The target is a DUF3303 domain-containing protein from an unclassified Streptomyces.

Target sequence: MRTLMTVQIDSAAGSRAVESGAMQQTLEHLVQQIEPEAAFFSPVDGLRTAFFLFDLKDPSDLPRLVEPAFRDFNARVHLTPAMNLDDLRAGMQKLGKA

Starting antibody Fv, numbered sequentially along each chain: VH: QVQLVQSGAEVKKPGASVKVSCKASGYIAFLRKIHWVRQAPGQGLEYMGWIIGSSGKTNYAQKFQGRVTMTRDTSISTVYMEVRRLRSDDTAVYYCATILRTVSVWGQGTLVTVSS VL: DIVMTQSPSSLSASVGDRVTITCRASQNIDDYLHWYQHEPGKAPKLLIYAADNLAGGVTSRFSGSGSGTDFTLTISTLQPEDFATYYCLQRKSDIFTFGGGTKVDIK

Computed backbone of the complex, before any changes:
């Protein structure tokens, strides 16, 4: 299932990670585990925030996928189903047939 | 949008080395494994190994261990694949690729010809 | 390395035919199998990801099935643009491996 993960990095943990060089190592690990098709970075609510668009195969994968963000970034993690334009079109067609 | 752009074709003699470059557009490709795959004339696709551009970590398929070295230059977002002690059966098109769960992106290929 | 045995190595078919290609893994790879279409002079194109999921922009004439060790690619109604070589790829291990390929030729 196409899923958007938002990782809001704690300000203090993020600053320590930038200073120590651990930011790249943790981001590399997350990218390797999540295999996102796209990633974006922007400040949200004053916090360094990563966005990963990926395919969540099974809910039981979530501890493995999110734990590095909790452990290394003390992060707030949000997950939501996501649609590309093809998904949206298909959903609207189903709605029209209901 | 990730793109992989490879260096141009090369002609080498047996016993020489060749180093193929693969420049990644977009830093996310440098956080991913960049895979190397080759195809000799009339043959199938053959997996060679991978490098992670950001850390320089590598792993090689057993057939290529000892002859292949992958490196990177982080300042220009480029990874390299080098084959040493070239033989005529190393003549192939060499590809770099990101190969993920739902998508793959491939370089355009680099022809390496090994001839006397 | 995990060995991928792909069959047949080649086949001849007519436009409109149903084509079936198989891959067998030397050990369990769960659903970590991709199918690629490859034409000479072009980069490989991803058709099916994770055994049975259609990749973005790929026609629904292609479908995949299987898990564990036995996998199948099916082309339901062969079209002129489908004459190419097809490869399976396992992604279970840290070192990937391709099947030997299946060349689909016009009859």
């Amino acid at each position: 299932m196409r899923t958007l993960m938002t990782v809001q990095i704690d300000s203090a943990a993020g600053s320590r990670a930038v200073e120590s060089g651990a930011m790249q190592q943790t981001l590399e690990h997350l990218v390797q585990q999540i295999e996102p098709e796209a990633a974006f970075f922007s400040p949200v609510d004053g916090l360094r925030t990563a966005f990963f668009l990926f395919d969540l195969k099974d809910p039981s994968d979530l501890p493995r996928l999110v734990e590095p963000a909790f452990r290394d970034f003390n992060a707030r993690v949000h997950l939501t189903p996501a649609m590309n334009l093809d998904d949206l079109r298909a959903g609207m067609q189903k709605l029209g047939k209901a | 949008q990730v793109q992989l752009v490879q260096s141009g074709a090369e002609v080498k003699k047996p016993g020489a080395s060749v180093k193929v470059s693969c420049k990644a557009s977009g830093y996310i490709a440098f956080l991913r494994k960049i895979h190397w795959v080759r195809q000799a004339p009339g043959q199938g696709l053959e997996y060679m190994g991978w490098i992670i551009g950001s850390s320089g970590k590598t792993n090689y398929a057993q057939k290529f261990q000892g002859r292949v070295t992958m490196t990177r230059d982080t300042s220009i977002s480029t990874v390299y694949m080098e084959v040493r002690r070239l033989r005529s059966d190393d003549t192939a098109v060499y590809y770099c690729a990101t190969i993920l769960r739902t998508v793959s992106v491939w370089g355009q290929g680099t022809l390496v010809t090994v001839s006397s | 390395d995990i060995v991928m045995t792909q069959s047949p190595s080649s086949l001849s078919a007519s436009v409109g035919d149903r084509v079936t290609i198989t891959c067998r893994a030397s050990q369990n790879i769960d659903d970590y199998l991709h199918w690629y279409q490859h034409e000479p002079g072009k980069a490989p194109k991803l058709l099916i990801y994770a055994a049975d999921n259609l990749a973005g922009g790929v026609t629904s004439r292609f479908s995949g099935s299987g898990s564990g060790t036995d996998f199948t690619l099916t082309i339901s109604t062969l079209q002129p643009e489908d004459f190419a070589t097809y490869y399976c790829l396992q992604r279970k291990s840290d070192i990937f491996t391709f099947g030997g390929g299946t060349k689909v030729d016009i009859k």

All structures and effects on binding described here are computed, not measured.

## Variant 1: heavy 27 and 33

Q: What happens on mutating heavy tyrosine 27 to phenylalanine and heavy lysine 33 to arginine?

A: The pair is predicted to be tolerated, and the starting design remains the incumbent, the best so far. Without its hydroxyl, heavy 27 loses a hydrogen bond to target Gln24. Heavy Arg33 keeps the positive charge and hydrogen-bonds to target Gln32, where lysine only packed. These CDR-H1 changes may cancel, or both may be minor.

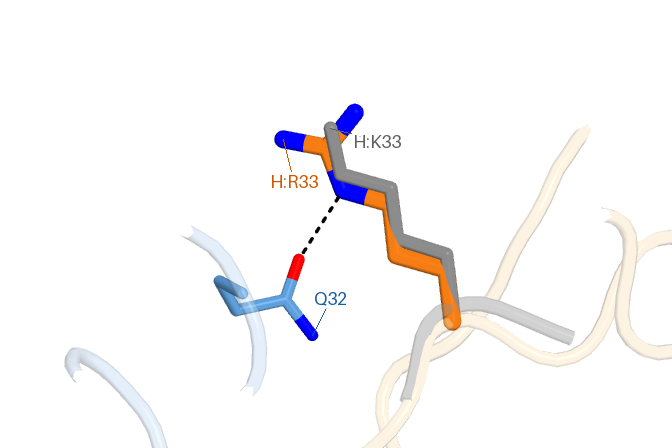
Heavy lysine 33 to arginine beside target Gln32, with the old side chain gray, the new one orange and the target blue. Throughout, dashed lines are the polar contacts of just the one model drawn; only those that persist from model to model count as bonds in the text.

## Variant 2: heavy 58 and 103

Q: How do heavy threonine 58 to isoleucine and heavy valine 103 to isoleucine fare?

A: They are predicted to be advantageous, and both are carried forward. Heavy 58, in CDR-H2, has no lasting target contact before or after. In CDR-H3, the longer Ile103 reaches target Glu37, which valine did not, and heavy Leu100 now rests against target Glu35. This added packing is a plausible cause, though neither mutation is tested alone.

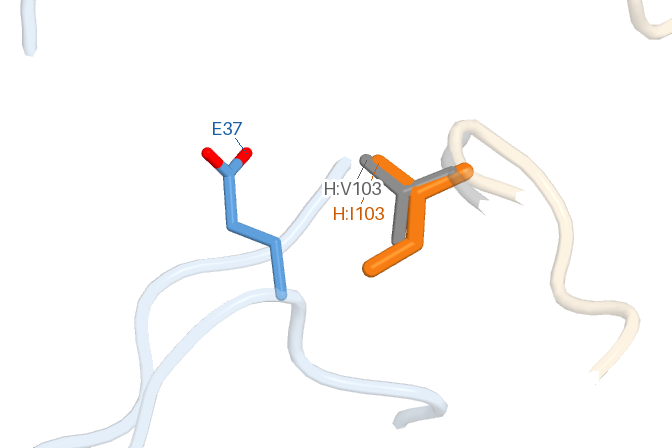
Heavy valine 103 to isoleucine, with target Glu37.

## Variant 3: heavy 27 and 30

Q: What about heavy tyrosine 27 to asparagine with heavy phenylalanine 30 to histidine?

A: The prediction is advantageous, making this the new incumbent. Heavy 27 gives up target Gln24 to pack against target Ala38 and hydrogen-bond to the backbone of Ala39. A short amide is well suited to pairing with a strand's backbone. Heavy Ile28 gains hydrophobic contacts with target Val31 and Phe41, while heavy Leu100 loses its packing on Glu35. Heavy 30 makes no stable contact either way, but could contribute through loop shape.

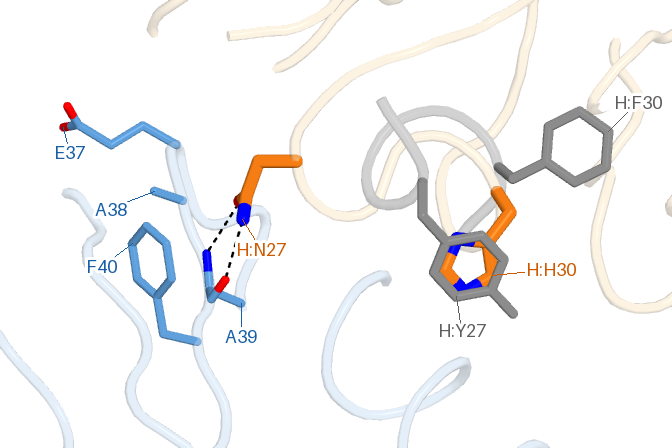
Heavy tyrosine 27 to asparagine and phenylalanine 30 to histidine near target Glu37 to Phe40, with the old binder overlaid on the new pose.

## Variant 4: heavy 101 and 102

Q: What follows from heavy arginine 101 to histidine and heavy threonine 102 to lysine?

A: These mutations are predicted to be damaging and are not kept. Heavy His101 retains the backbone hydrogen bond to target Glu35, but trades arginine's salt bridge with target Asp55 for a hydrogen bond and no longer packs against target Lys57. Heavy Lys102 still touches Asp55 but brings a positive charge close to target Arg2. The lost ion pair, the repulsion or both could be responsible.

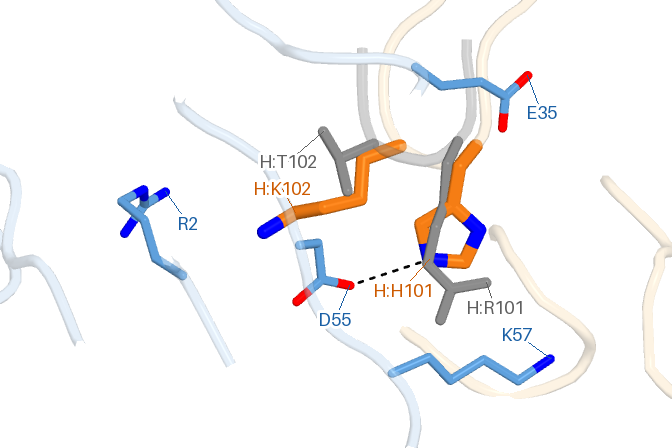
Heavy arginine 101 to histidine and threonine 102 to lysine, with target Arg2, Glu35, Asp55 and Lys57.

## Variant 5: heavy 100

Q: What does heavy leucine 100 to glycine do?

A: It is predicted to be advantageous and joins the incumbent. The leucine only grazed target Glu35 and Pro36, so little contact is sacrificed. With glycine there, neighboring heavy Arg101 now packs against Glu35. The extra room or backbone freedom probably lets CDR-H3 settle against this target loop.

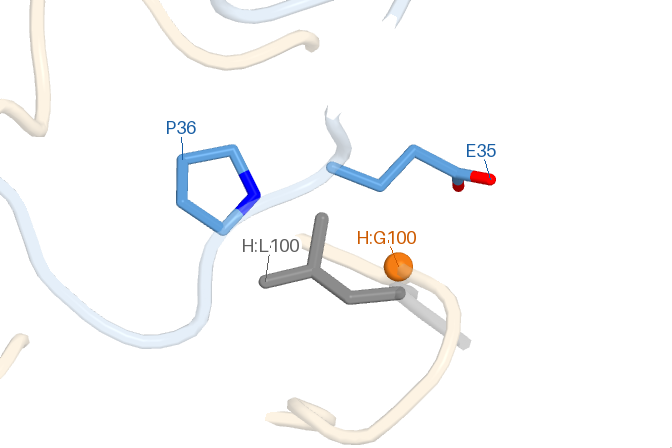
Heavy leucine 100 to glycine, with target Glu35 and Pro36.

## Variant 6: light 91

Q: How does the design respond to light arginine 91 to tyrosine?

A: The predicted effect is severely damaging, so the incumbent stays. Arg91, in CDR-L3, forms a salt bridge with target Glu35, whereas the neutral tyrosine finds no lasting partner. Other contacts shift too: heavy Ile28 leaves target Val31 and Phe41, and heavy Arg101 approaches the like charge of target Arg64. The salt bridge appears to help hold the whole pose.

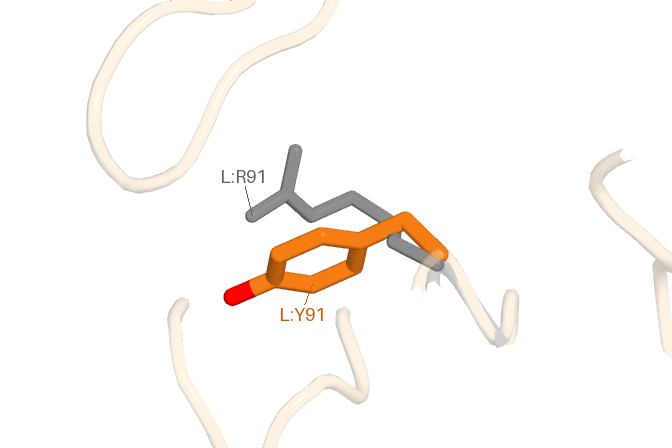
Light arginine 91 to tyrosine, with the old binder overlaid on the new pose and no target residue near enough to draw.

## Variant 7: heavy 27 and 30

Q: What comes of heavy asparagine 27 to tyrosine with heavy histidine 30 to glutamate?

A: This combination is predicted to be damaging and is dropped. Heavy Tyr27 merely brushes target Ala39, Phe40 and Phe41, without asparagine's bond to the backbone. Heavy Arg32 also loses its hydrogen bond to the backbone of target Glu37. Heavy Glu30 stays out of contact, though adding a negative charge near an acidic surface may play a part.

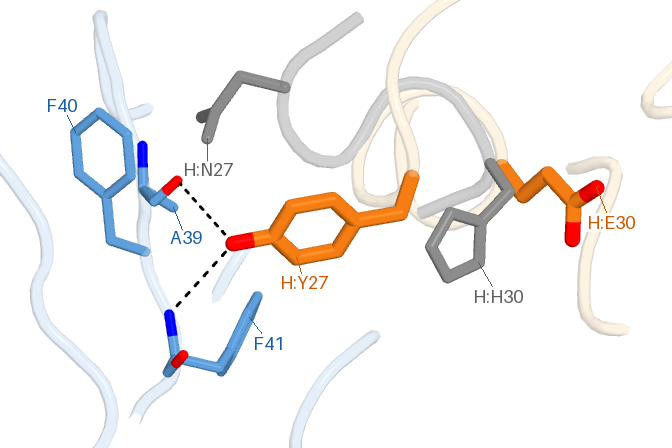
Heavy asparagine 27 to tyrosine and histidine 30 to glutamate near target Ala39, Phe40 and Phe41, with the old binder overlaid on the new pose.

## Variant 8: heavy 32 and 52

Q: What is the effect of heavy arginine 32 to aspartate and heavy isoleucine 52 to methionine?

A: They are predicted to be severely damaging, and the incumbent stands. No reliable pose emerges, so only the old contacts offer clues. Heavy Arg32 hydrogen-bonds to the backbone of target Pro36 and Glu37, and heavy Ile52 packs against target Glu28. Aspartate cannot donate those bonds and might be repelled by nearby glutamates, but methionine's share is unknown.

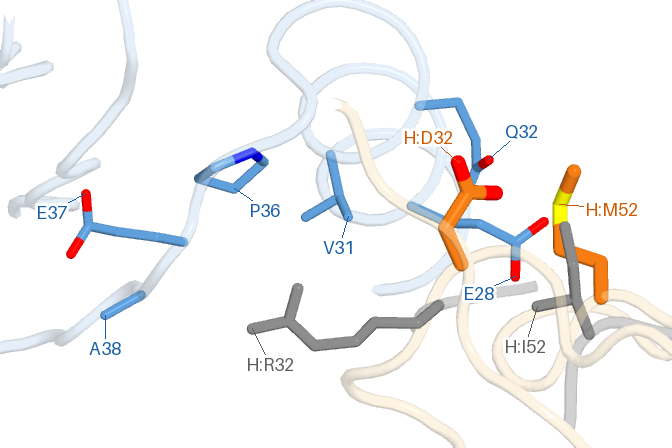
Heavy arginine 32 to aspartate and isoleucine 52 to methionine, overlaid on the earlier pose near target Glu28, Pro36 and Glu37.

## Variant 9: heavy 27 and 32

Q: And heavy asparagine 27 to tyrosine with heavy arginine 32 to tyrosine?

A: The pair comes out as damaging in the prediction and is set aside. Heavy Tyr27 packs against target Phe41 instead of bonding to Ala39. Heavy Tyr32 lies against target Val31 and Pro36 and keeps the Pro36 backbone bond, but loses the one to Glu37. Aromatic packing seems a poor exchange for these polar contacts.

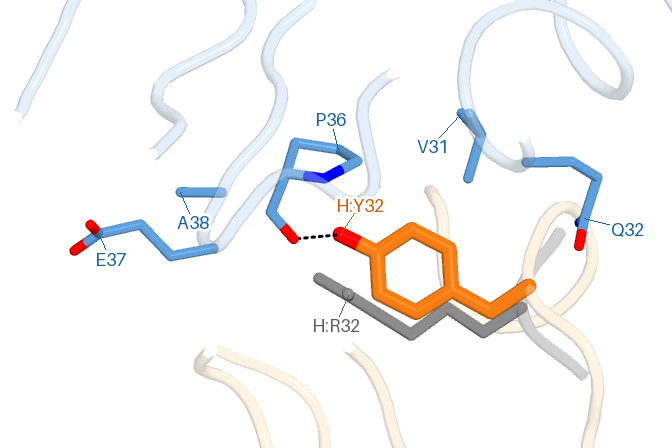
Heavy arginine 32 to tyrosine, with target Val31, Gln32, Pro36, Glu37 and Ala38.

## Variant 10: heavy 32 and 54

Q: Where do heavy arginine 32 to serine and heavy serine 54 to glutamine lead?

A: The predicted result is severely damaging, and neither is kept. The complex cannot be placed with confidence. Serine is probably too short to reach the target backbone as heavy Arg32 does. Heavy Ser54 sits against target Gln24 and hydrogen-bonds to Glu28, so a longer glutamine could crowd that helix. Either mutation might account for the loss.

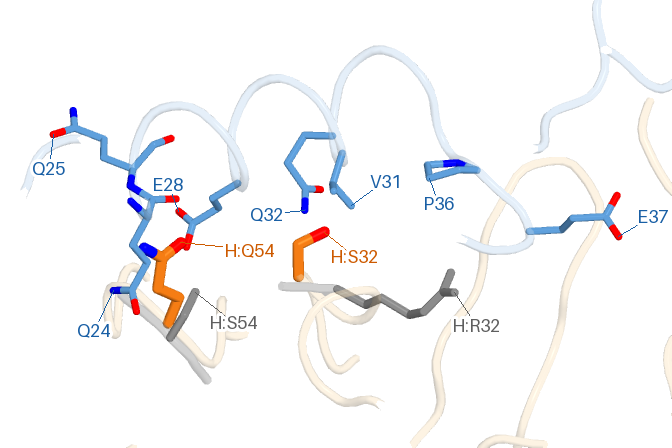
Heavy serine 54 to glutamine and arginine 32 to serine, overlaid on the earlier pose near target Gln24, Glu28, Pro36 and Glu37.

## Variant 11: light 49

Q: What does light tyrosine 49 to lysine change?

A: It is predicted to be tolerated, with no gain to displace the incumbent. This framework tyrosine only skims target Asp55. Lysine could in principle pair with that aspartate, but makes no persistent contact, and heavy Thr102 loses its own packing there. A nearby opposite charge does not guarantee a salt bridge.

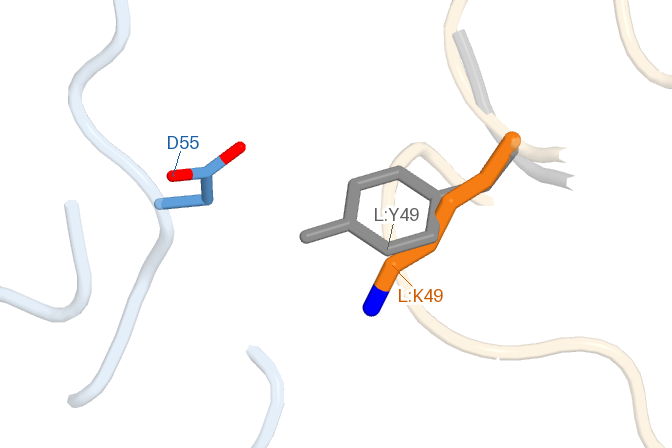
Light tyrosine 49 to lysine, with target Asp55.

## Variant 12: heavy 27 and 102

Q: How do heavy asparagine 27 to tyrosine and heavy threonine 102 to serine perform?

A: Together they are predicted to be damaging, so the incumbent holds. Heavy Tyr27 again swaps the Ala39 backbone bond for packing on target Phe41, which heavy Ile28 now leaves. Heavy Ser102, lacking threonine's methyl, only grazes target Asp55. New contacts, including a hydrogen bond from light Tyr49 to Asp55, apparently do not compensate. Variants 7 and 9 also restore Tyr27, which points toward asparagine without isolating its effect.

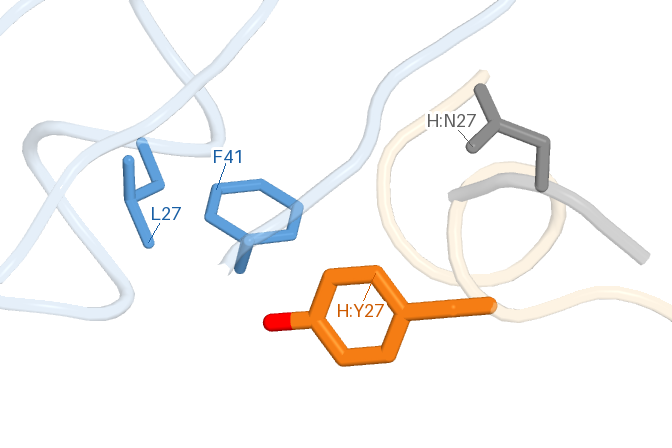
Heavy asparagine 27 to tyrosine near target Leu27 and Phe41, with the old binder overlaid on the new pose.

## Variant 13: heavy 32

Q: What does heavy arginine 32 to tyrosine do by itself?

A: Alone, it is predicted to be severely damaging and is discarded. The ring again packs against target Val31 and Pro36, keeping the Pro36 backbone bond but losing the Glu37 one. Heavy Ile28 slips off Val31, and heavy Thr102 off target Asp55. Arginine's reach, charge and ability to donate several hydrogen bonds seem hard to replace. The contacts do not clearly explain why variant 9 suffers less.

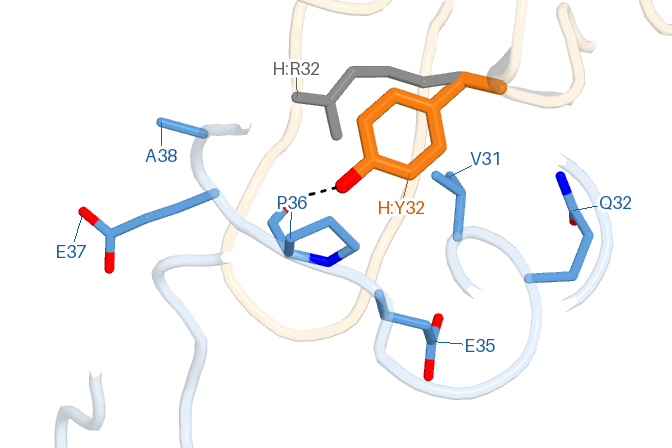
Heavy arginine 32 to tyrosine, with target Val31, Gln32 and Glu35 to Ala38.

## Variant 14: light 49 and 91

Q: What happens with light tyrosine 49 to threonine and light arginine 91 to serine?

A: The prediction is severely damaging, leaving the incumbent in place. Neither new residue holds a target contact, and the salt bridge to target Glu35 disappears. Heavy Ser54 also loses its bond to target Glu28. Since light 49 tolerates lysine and variant 6 suffers from replacing light Arg91 alone, the missing arginine is the likelier cause.

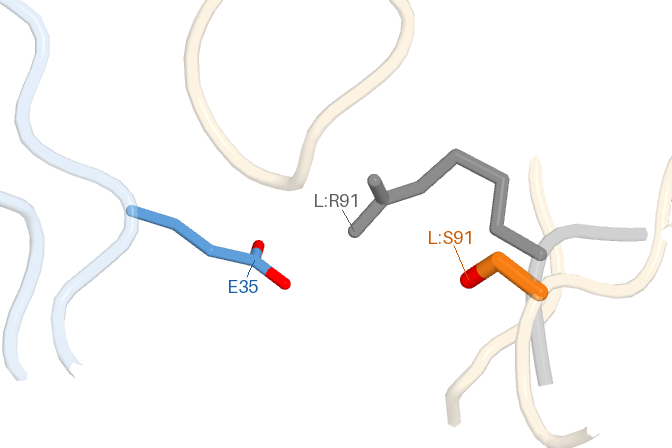
Light arginine 91 to serine, with target Glu35.

## Variant 15: heavy 31 and 52

Q: What about heavy leucine 31 to isoleucine and heavy isoleucine 52 to leucine?

A: These swaps are predicted to be severely damaging and are not adopted. No dependable pose is found. In the incumbent, both residues pack against target Glu28, and heavy Leu31 also touches Val31 and bonds to Gln32 through its backbone. The mutations preserve size and hydrophobicity but move the side-chain branch, suggesting that exact shape matters at one or both sites.

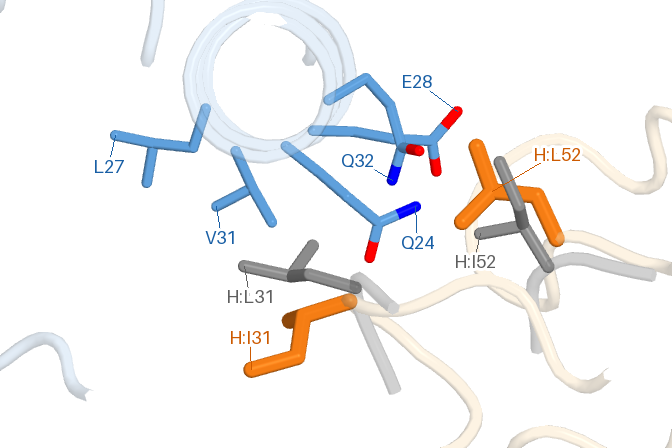
Heavy leucine 31 to isoleucine and isoleucine 52 to leucine, overlaid on the earlier pose near target Glu28, Val31 and Gln32.

## Variant 16: light 49

Q: How does light tyrosine 49 to phenylalanine fare?

A: It is predicted to be tolerated, and the incumbent is unchanged. Phenylalanine brushes target Asp55 just as tyrosine does, so the hydroxyl appears to add little at this peripheral position.

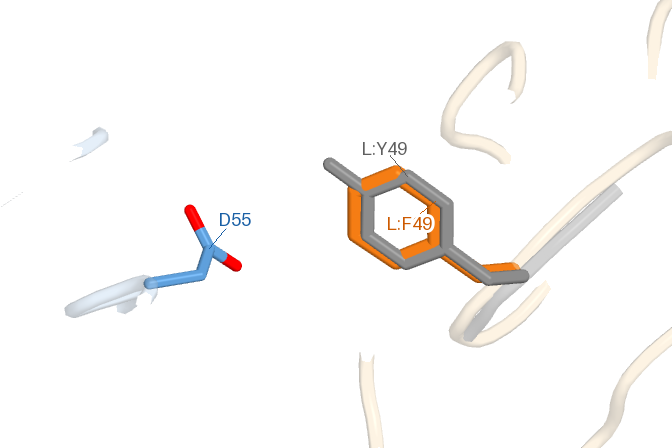
Light tyrosine 49 to phenylalanine, with target Asp55.

## Variant 17: heavy 33 and 54

Q: What results from heavy lysine 33 to tyrosine and heavy serine 54 to lysine?

A: A severely damaging effect is predicted, so both are dropped. The variant has no trustworthy pose. Heavy Lys33 normally packs against target Gln32, and tyrosine removes its charge while adding a rigid ring. Lysine at heavy 54 might complement target Glu28, but may not fit where serine does. The two effects cannot be separated.

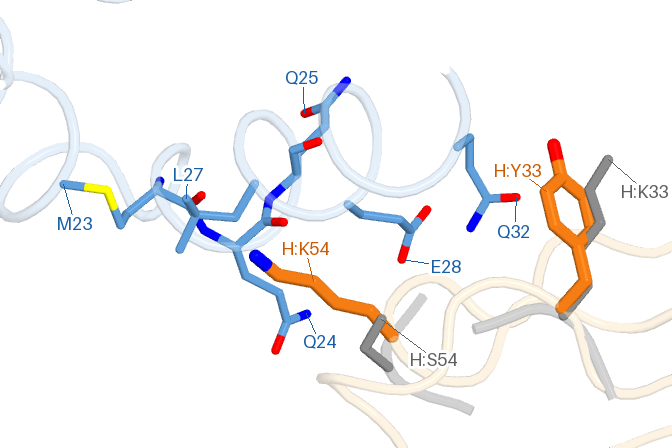
Heavy serine 54 to lysine and lysine 33 to tyrosine, overlaid on the earlier pose near target Gln24, Glu28 and Gln32.

## Variant 18: heavy 33

Q: What is the effect of heavy lysine 33 to glutamine?

A: This mutation is predicted to be severely damaging and is not kept. Glutamine still packs against target Gln32, so the local contact does not explain the result. Elsewhere, heavy Leu31 and Arg32 lose hydrogen bonds to target Gln32 and Glu37, and heavy Arg101 approaches target Arg64. Given that arginine is tolerated in variant 1, positive charge here may help orient the binder on an acidic surface.

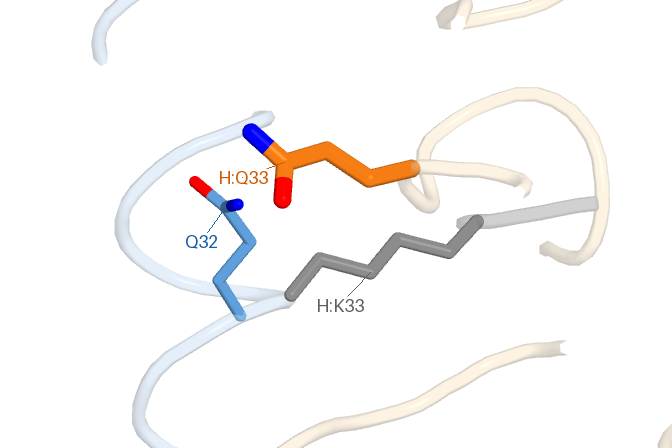
Heavy lysine 33 to glutamine, with target Gln32.

## What this target wants

The best design overall is variant 5, which is predicted to be strongly advantageous over the start and has a confidently modelled interface. It carries heavy Asn27, His30, Ile58, Gly100 and Ile103.

Final sequence: VH: QVQLVQSGAEVKKPGASVKVSCKASGNIAHLRKIHWVRQAPGQGLEYMGWIIGSSGKINYAQKFQGRVTMTRDTSISTVYMEVRRLRSDDTAVYYCATIGRTISVWGQGTLVTVSS VL: DIVMTQSPSSLSASVGDRVTITCRASQNIDDYLHWYQHEPGKAPKLLIYAADNLAGGVTSRFSGSGSGTDFTLTISTLQPEDFATYYCLQRKSDIFTFGGGTKVDIK

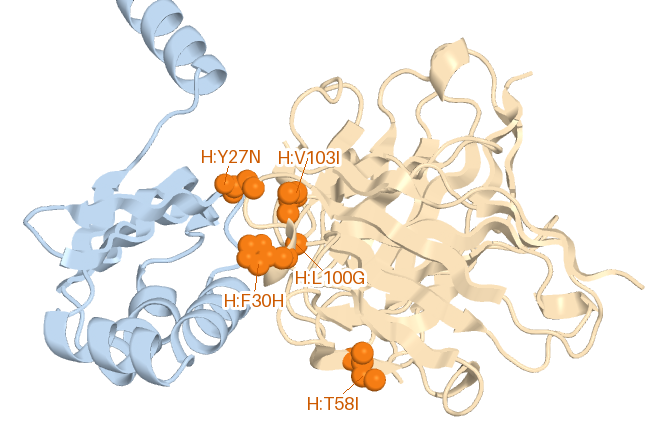
The final complex, with the target pale blue, the binder pale orange and side chains that differ from the start as orange spheres.

Above all, the predictions favor well-placed positive side chains on this acidic face. Light Arg91 pairs with target Glu35, heavy Arg32 bonds to the backbone of target Pro36 and Glu37, and heavy 33 seems to need lysine or arginine. Single neutral replacements at each are predicted to be severely damaging. Heavy Arg101 pairs with target Asp55, though it is only changed alongside a neighbor. Further salt bridges, never probed, join heavy Lys57 to target Glu28 and light Asp31 to target Lys57.

Along the target's helix, the predictions favor keeping the close fit of heavy Leu31, Ile52 and the small, polar Ser54, although the evidence comes from paired mutations. At the strand, they lean toward heavy Asn27 bonding to target Ala39, with hydrophobic heavy Ile28 against target Val31 and Phe41. Glycine is preferred to leucine at heavy 100, while light 49 accepts lysine or phenylalanine.

The predictions argue against trading hydrogen bonds or salt bridges for aromatic bulk, and suggest caution with positive charge near target Arg2 or with reshaping the side chains around target Glu28.